# Nanobody designs against an archaeal thioredoxin

Target, a thioredoxin from Archaea: MVFQELVTDLDLSNHDNFVKNDFSVVHYFSDAKMDCLCVLPIFEGIAEEFNGKAQFGKVNIEEAEDVAKKHKVLRVPSILFFKKGNVIDRIEKFNSEDALRDKISCLL

Starting nanobody, numbered sequentially rather than by an antibody scheme: EVQLVESGGGLVQTGDSLRLSCAASGSTAGISYTAWFRQAPGKQRELVARVNSGGSTKYADFAKVRFTISRDTAKQTVYLQMSSLRPEDTAVYYCAVAKGFRPYWGQGTQVTVSS

Predicted structure:
Amino acid sequence: MVFQELVTDLDLSNHDNFVKNDFSVVHYFSDAKMDCLCVLPIFEGIAEEFNGKAQFGKVNIEEAEDVAKKHKVLRVPSILFFKKGNVIDRIEKFNSEDALRDKISCLL
Amino acid sequence: EVQLVESGGGLVQTGDSLRLSCAASGSTAGISYTAWFRQAPGKQRELVARVNSGGSTKYADFAKVRFTISRDTAKQTVYLQMSSLRPEDTAVYYCAVAKGFRPYWGQGTQVTVSS
Repeated sequence: MVFQELVTDLDLSNHDNFVKNDFSVVHYFSDAKMDCLCVLPIFEGIAEEFNGKAQFGKVNIEEAEDVAKKHKVLRVPSILFFKKGNVIDRIEKFNSEDALRDKISCLL
Repeated sequence: EVQLVESGGGLVQTGDSLRLSCAASGSTAGISYTAWFRQAPGKQRELVARVNSGGSTKYADFAKVRFTISRDTAKQTVYLQMSSLRPEDTAVYYCAVAKGFRPYWGQGTQVTVSS
């Protein structure tokens, strides 16, 4: 199975509009961090699992630094959870895929 | 567990080419990214290039023209072809893989480029 583009690439032009939806999950990353490279495919799998229940996006902080600063993303990887444009939770320390799945399930 | 063995480093002259190899063994199924990093004396470790399981590549700016990452899936080996080497390319080059949420690192191979 080939993972499709279920995770939207976000930058300054589309981030604010994207997170105005009922429930959005956004991964902030850098290609220069091996931990981020580990999270990217996990995040894609979670996006597939929750397709239709939440919107998933990602921000390359090297290409969209202003977006990361606006939401006080001080380290990567970080995952922020939005409801109707408001940050309602975040994960900045990754322990497992199950922890991410459980957080999403709890916030739906 | 995944074990990574880098090879192909050495002492070369400015303008030379060199090919590094990263052979992966052990539980290699599920590797999503393989990357080359380098660390020069007194500097932070930095990305050189990475490739995902689908073959998509990305390079650091300094590497885009002179370096090529490639993959031989049959041999579980990822290569870094380095051309037009410069003294500032002198560093320990590390291979790393992403499998699950945890990265695995090789021990590194020294590349020294003399004037």

All structures and binding effects described here are computed predictions, not laboratory measurements.

1. K58L/F101Y/P103E gives weaker predicted binding than the starting nanobody, which remains the baseline. In the binder's framework, Lys58 forms salt bridges with target Asp31 and Glu63, which uncharged leucine cannot keep. In CDR3, Tyr101 retains target Ile42 but trades Asn95 for Phe94, while Glu103 retains target Met34 and loses Cys38. Losing the salt bridges and placing a charge beside methionine are both plausible costs.

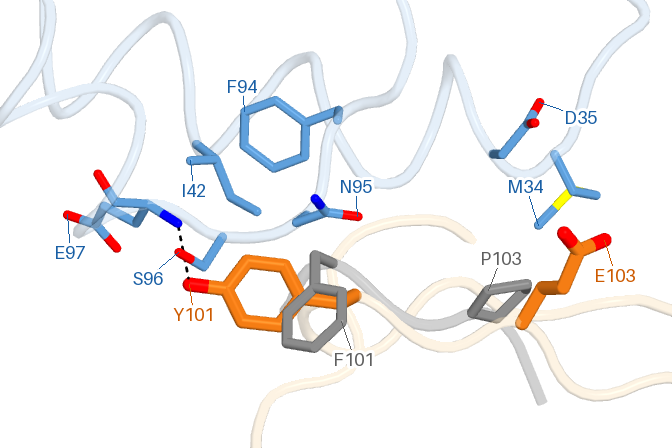
F101Y/P103E near target Met34, Ile42 and Phe94, with old side chains gray, new ones orange and target residues blue. Only one of the repeated predictions is pictured each time, with dashes for its possible hydrogen bonds; the text counts only contacts that most of the models share.

2. Y33W/A98F is strongly disfavored by the calculation. In the baseline, Tyr33 of CDR1 rests against target Leu37, Leu40 and Pro41, and Ala98 of CDR3 meets target Leu37 and Cys38. With both enlarged, the nanobody has no reliable placement, suggesting that this helical surface lacks room for one or both larger side chains.

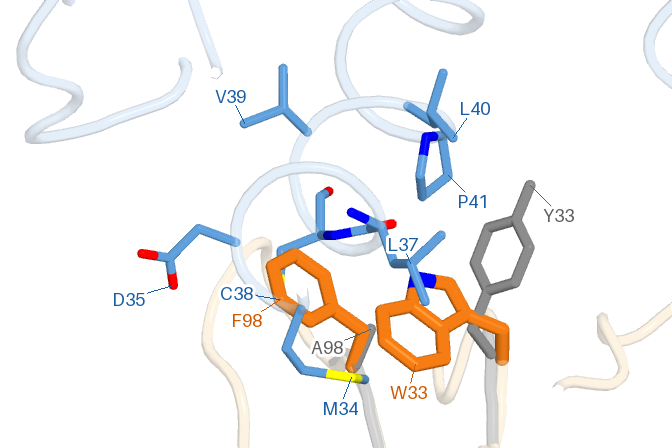
Y33W/A98F overlaid on the baseline pose, near target Leu37, Cys38, Leu40 and Pro41.

3. With Y33A/A96L/F101Y, predicted binding is much weaker. The binder loses the ring that covers target Leu37, Leu40 and Pro41, while its small CDR3 residue Ala96 grows beside target Met34. Either could spoil the fit, but no dependable complex emerges, and their effects cannot be separated from that of F101Y.

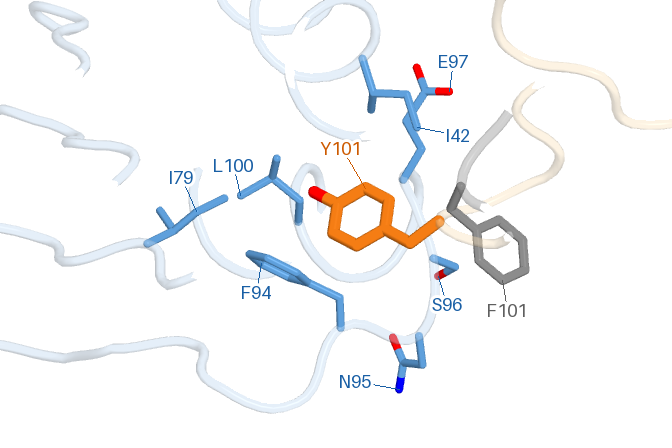
F101Y among target Ile42, Phe94 and Asn95.

4. A98H alone makes predicted binding much weaker. The methyl group of binder Ala98 sits against target Leu37 and Cys38, and the histidine design cannot be positioned with confidence. A bulky, polar ring is probably a poor match for this close, nonpolar contact.

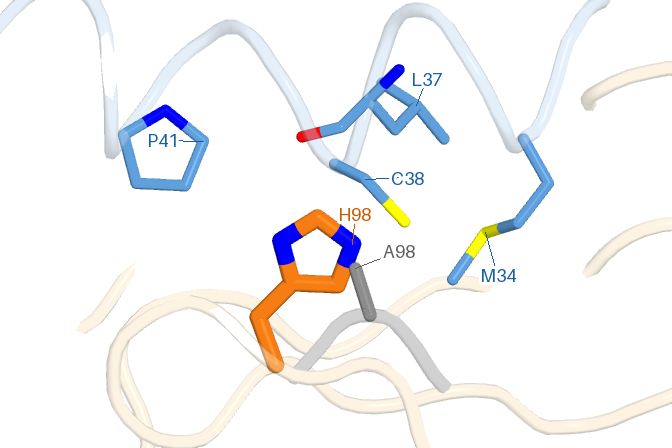
A98H beside target Met34, Leu37, Cys38 and Pro41.

5. G100N is disfavored by the calculation. Gly100 in CDR3 only grazes target Cys38 and Ile42, and asparagine finds no lasting contact. So small a loss hardly explains the result; the loop may depend on backbone angles that glycine adopts most easily.

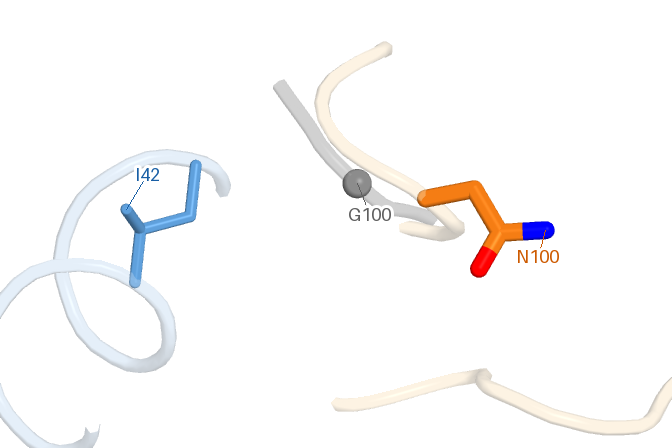
G100N near target Ile42.

6. G100R/P103G also weakens predicted binding. Binder Arg100 reaches target Ile42 and forms a salt bridge with Glu97. However, Gly103 only skims target Met34 and Cys38, where proline sits snugly, and binder Ala96 loses Met34. The new charge pair apparently cannot offset looser packing or an altered loop.

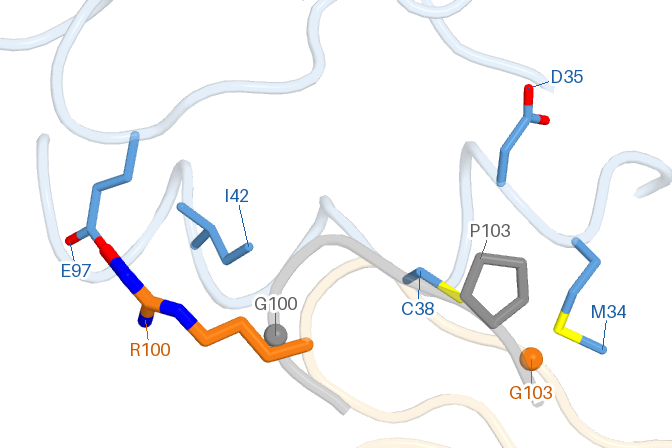
G100R/P103G with target Met34, Cys38, Ile42 and Glu97.

7. For P103I, predicted binding is much weaker. The binder's isoleucine keeps proline's contacts with target Met34 and Cys38 and adds Asp35, so the local contacts do not explain the drop. Elsewhere, binder Tyr33 loses target Leu37, hinting that the replacement disturbs the wider fit of this baseline.

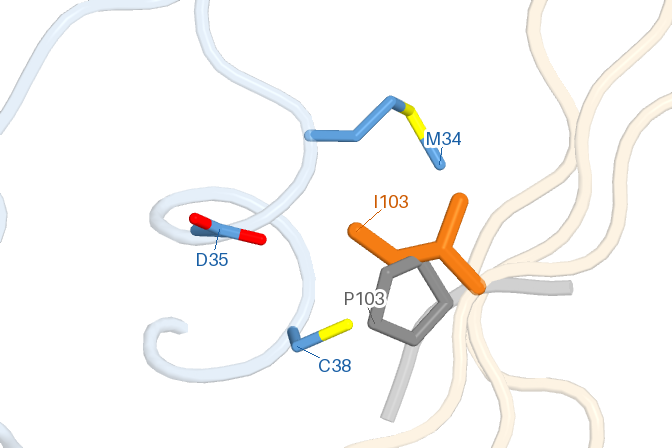
P103I beside target Met34, Asp35 and Cys38.

8. A35G/P103L is heavily disfavored by the calculation. Ala35 in CDR1 lightly brushes target Met34, which also lies against binder Pro103. Both replacements allow more backbone freedom and may loosen the surface around that methionine, though there is no trustworthy pose in which to check this.

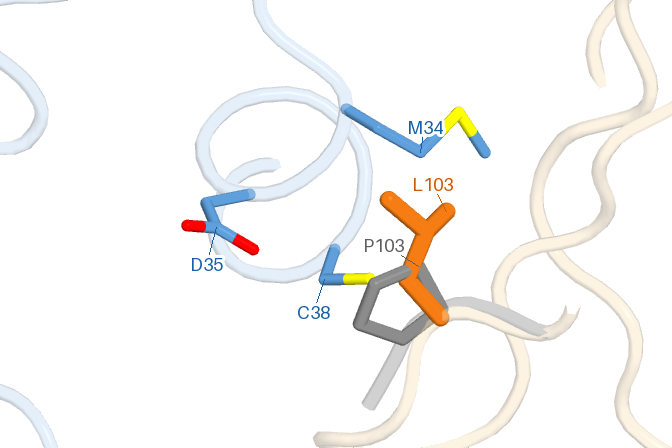
P103L overlaid on the baseline pose, near target Met34, Asp35 and Cys38.

9. R102Y leaves predicted binding about the same and is not kept. Arginine and tyrosine at this CDR3 position both make only glancing contact with target Cys38. Tolerance of such different chemistry suggests that the side chain contributes little to the interface.

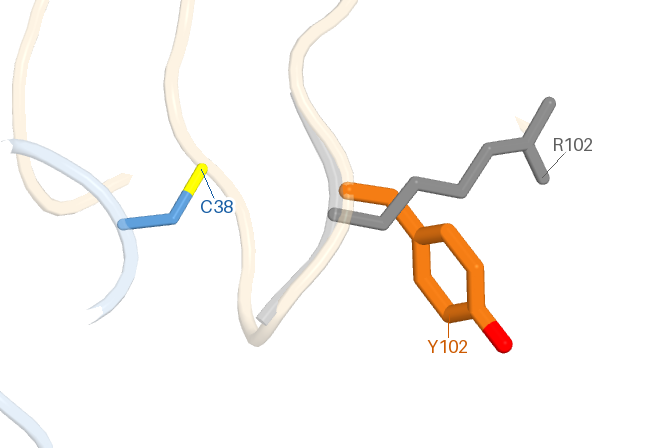
R102Y near target Cys38.

10. K58N/P103N produces much weaker predicted binding. The binder gives up the charge that pairs with target Asp31 and Glu63, and a polar amide replaces the proline ring against target Met34 and Cys38. Either change could matter, and the resulting complex is too uncertain to interpret.

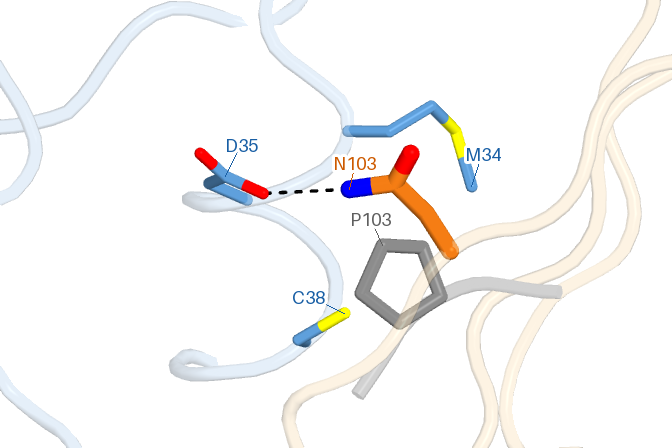
P103N with target Met34, Asp35 and Cys38.

11. With F101W, predicted binding is essentially unchanged, and the starting nanobody is still the baseline. Binder Phe101 touches target Ile42 and Asn95; tryptophan keeps these and spreads onto Val39, Phe94, Ser96 and Glu97. A broader footprint alone evidently does not earn a better prediction.

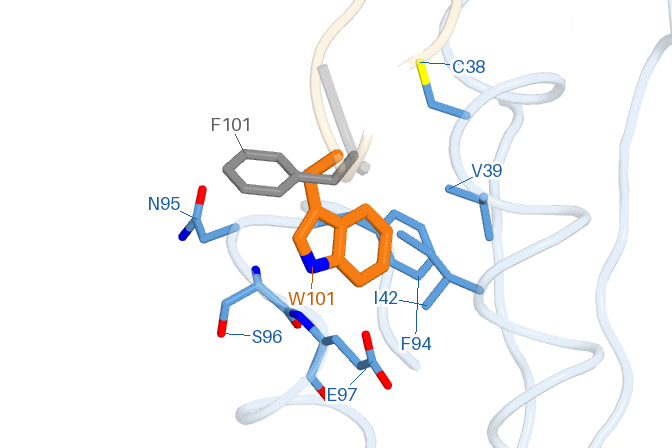
F101W among target Val39, Ile42, Phe94, Asn95 and Glu97.

12. A98P/F101L gives stronger predicted binding and becomes the baseline. Binder Pro98 adds target Pro41 to Leu37 and Cys38, while Leu101 keeps target Ile42 and exchanges polar Asn95 for nonpolar Phe94. Binder Tyr33 gains a hydrogen bond to target Glu44, and framework Phe37 reaches target Leu37. In return, binder Ser32 loses target Pro41, and Lys58 loses target Asp31. Compact proline may fill space and stiffen CDR3, but the gain belongs to the pair.

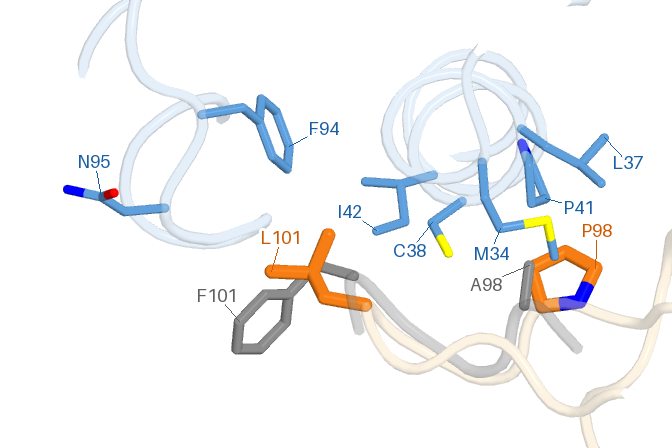
A98P/F101L with target Leu37, Cys38, Pro41, Ile42 and Phe94.

13. A29S/P98A/R102D makes little difference to predicted binding and is not adopted. Position 29 in CDR1 has no steady contact either way, and binder position 102 still grazes target Cys38. Binder Ala98 keeps Cys38 but loses target Leu37 and Pro41, and Tyr33 loses its hydrogen bond to target Glu44. Neither the proline nor that bond appears essential.

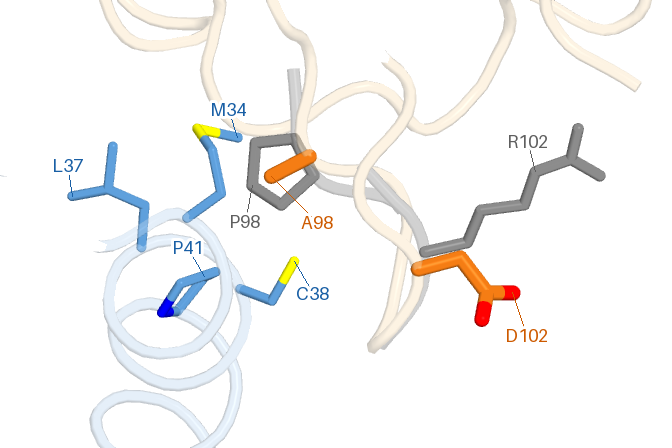
P98A/R102D near target Leu37, Cys38 and Pro41.

14. G100V sharply weakens predicted binding. Binder Gly100 has only faint contact with target Cys38 and Ile42, yet valine leaves the nanobody without a convincing placement. Valine branches close to the backbone and restricts it, which supports the inference that this loop needs glycine's freedom.

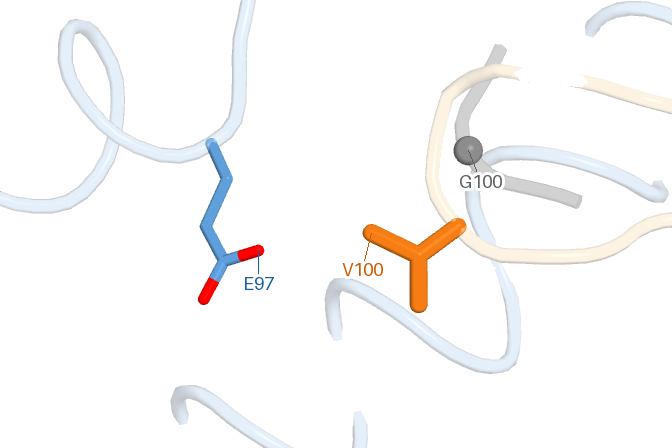
G100V near target Glu97.

15. Y33R/P98V is strongly disfavored by the calculation. Binder Tyr33 lies over target Leu40, Pro41 and Glu44, and Pro98 over target Leu37, Cys38 and Pro41. Arginine could in principle pair with the glutamate, but no reliable pose results. Losing the aromatic face or crowding the helix with valine could be responsible.

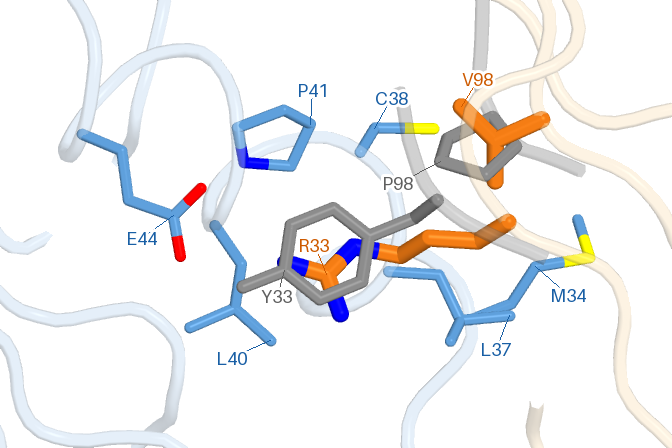
Y33R/P98V with target Leu37, Leu40, Pro41 and Glu44.

16. Y33F strengthens predicted binding and joins the baseline. Removing the hydroxyl sacrifices the hydrogen bond to target Glu44, but the ring now meets Met34 and Leu37 as well as Leu40 and Pro41. Arg50 in CDR2 gains target Leu37 as binder Pro98 loses it, binder Lys58 regains its salt bridge with target Asp31, and Leu101 reaches target Asn95. This isolated replacement suggests that a plain aromatic ring suits the hydrophobic helix better.

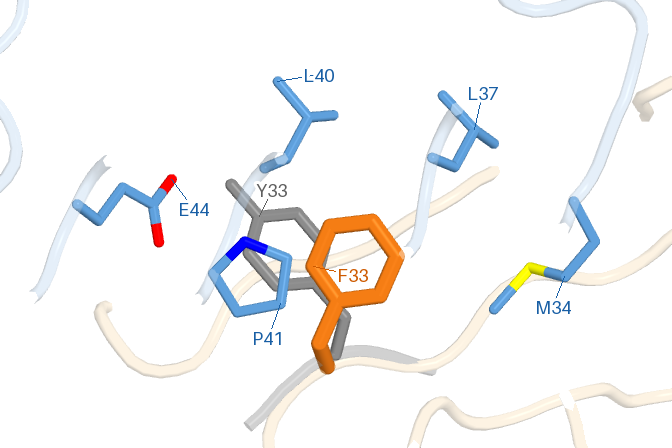
Y33F among target Met34, Leu37, Leu40, Pro41 and Glu44.

17. With S56I/P103I, predicted binding is weaker. Ile56 in CDR2 reaches target Glu5, where serine has no steady contact, and binder Ile103 trades target Asp35 for Leu37 while keeping Met34 and Cys38. Binder Pro98 also gains Leu37, but Arg50 loses it, and Phe33 shifts from target Met34 and Leu37 toward Glu44. That shift may outweigh the additions.

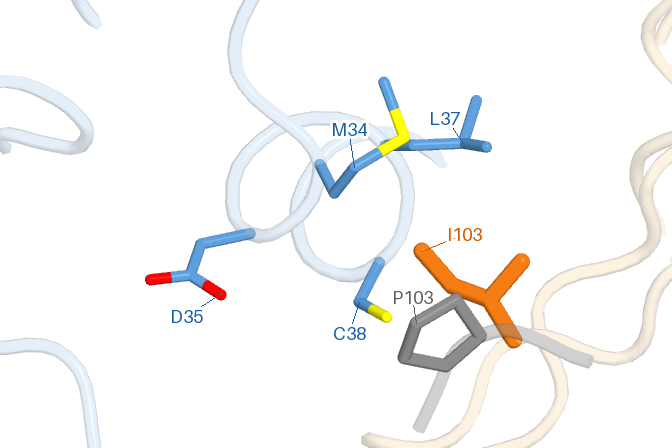
P103I beside target Met34, Asp35, Leu37 and Cys38.

18. S56I/R102E/P103I is likewise disfavored by the calculation relative to the baseline. The contacts largely repeat those of the previous design, including the loss of target Met34 and Leu37 by binder Phe33. Binder Glu102, like arginine, merely brushes target Cys38, and reversing the charge brings no rescue.

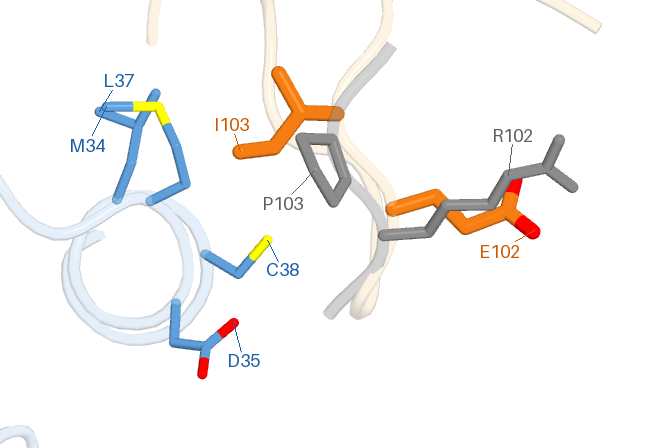
R102E/P103I near target Met34, Asp35, Leu37 and Cys38.

19. G54L/K99R/P103I is favored by the calculation and becomes the baseline. Leu54 in CDR2 settles against target Phe3, which glycine only grazes, while CDR3 position 99 still has no lasting contact. Binder Ile103 again meets target Met34, Leu37 and Cys38. Target Glu5 gains a hydrogen bond from binder Asn52 and contact with Ser56. Binder Phe33 trades target Met34 for Glu44 but this time keeps Leu37, although binder Arg50 loses Leu37 and Lys58 loses its bridge to target Asp31. Since the other designs containing P103I fare worse, the new CDR2 contacts are a plausible source of the gain, but no design isolates them.

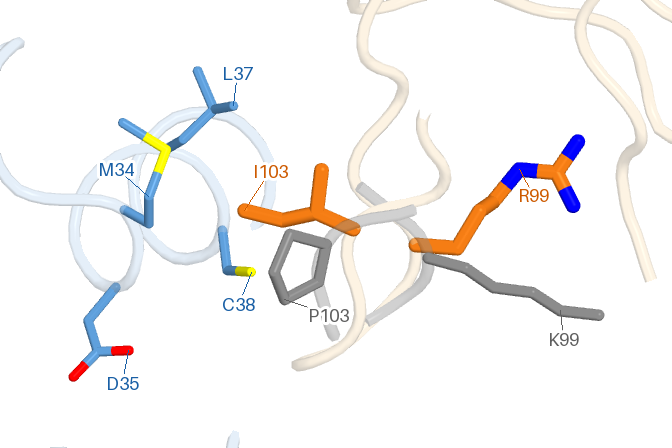
K99R/P103I with target Met34, Asp35, Leu37 and Cys38.

Design 19 is the best overall. It carries Y33F/G54L/A98P/K99R/F101L/P103I, with much stronger predicted binding than the starting nanobody and a confidently modelled interface.

Final sequence: EVQLVESGGGLVQTGDSLRLSCAASGSTAGISFTAWFRQAPGKQRELVARVNSLGSTKYADFAKVRFTISRDTAKQTVYLQMSSLRPEDTAVYYCAVPRGLRIYWGQGTQVTVSS

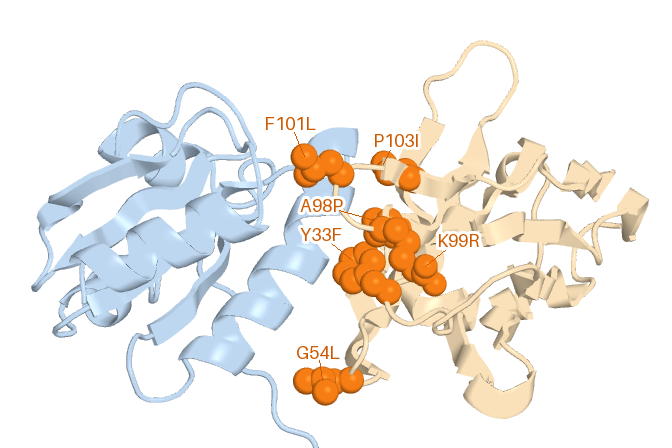
The final complex, with the target pale blue, the binder pale orange and side chains that differ from the start as orange spheres.

The predictions favor a close nonpolar fit over target Met34, Leu37, Cys38, Leu40 and Pro41. On the binder, this means phenylalanine at 33 and compact proline or alanine at 98, with framework Phe37 and Trp105 against target Met34. Binder position 103 suits proline, while isoleucine is favored only alongside G54L/K99R. Position 101 accepts leucine or a nonpolar aromatic ring near target Ile42 and Phe94, and Leu54 offers a hydrophobic partner for target Phe3.

Around this patch, the favored model meets the target's acidic residues with charged or polar groups. Binder Arg50 and Lys58 pair with target Asp31 and Glu63, respectively. Binder Asn52 and Ser56 hydrogen-bond to target Glu5, and Asn52 also bonds to target Glu44.

The predictions argue against bulky rings at binder position 98 and against replacing Gly100. Designs with alanine, arginine or tryptophan at 33, an uncharged residue at 58, or glycine, leucine or a polar residue at 103 are also disfavored, though those replacements appear only in combinations. Varying position 102 or simply enlarging 101 offers no predicted gain.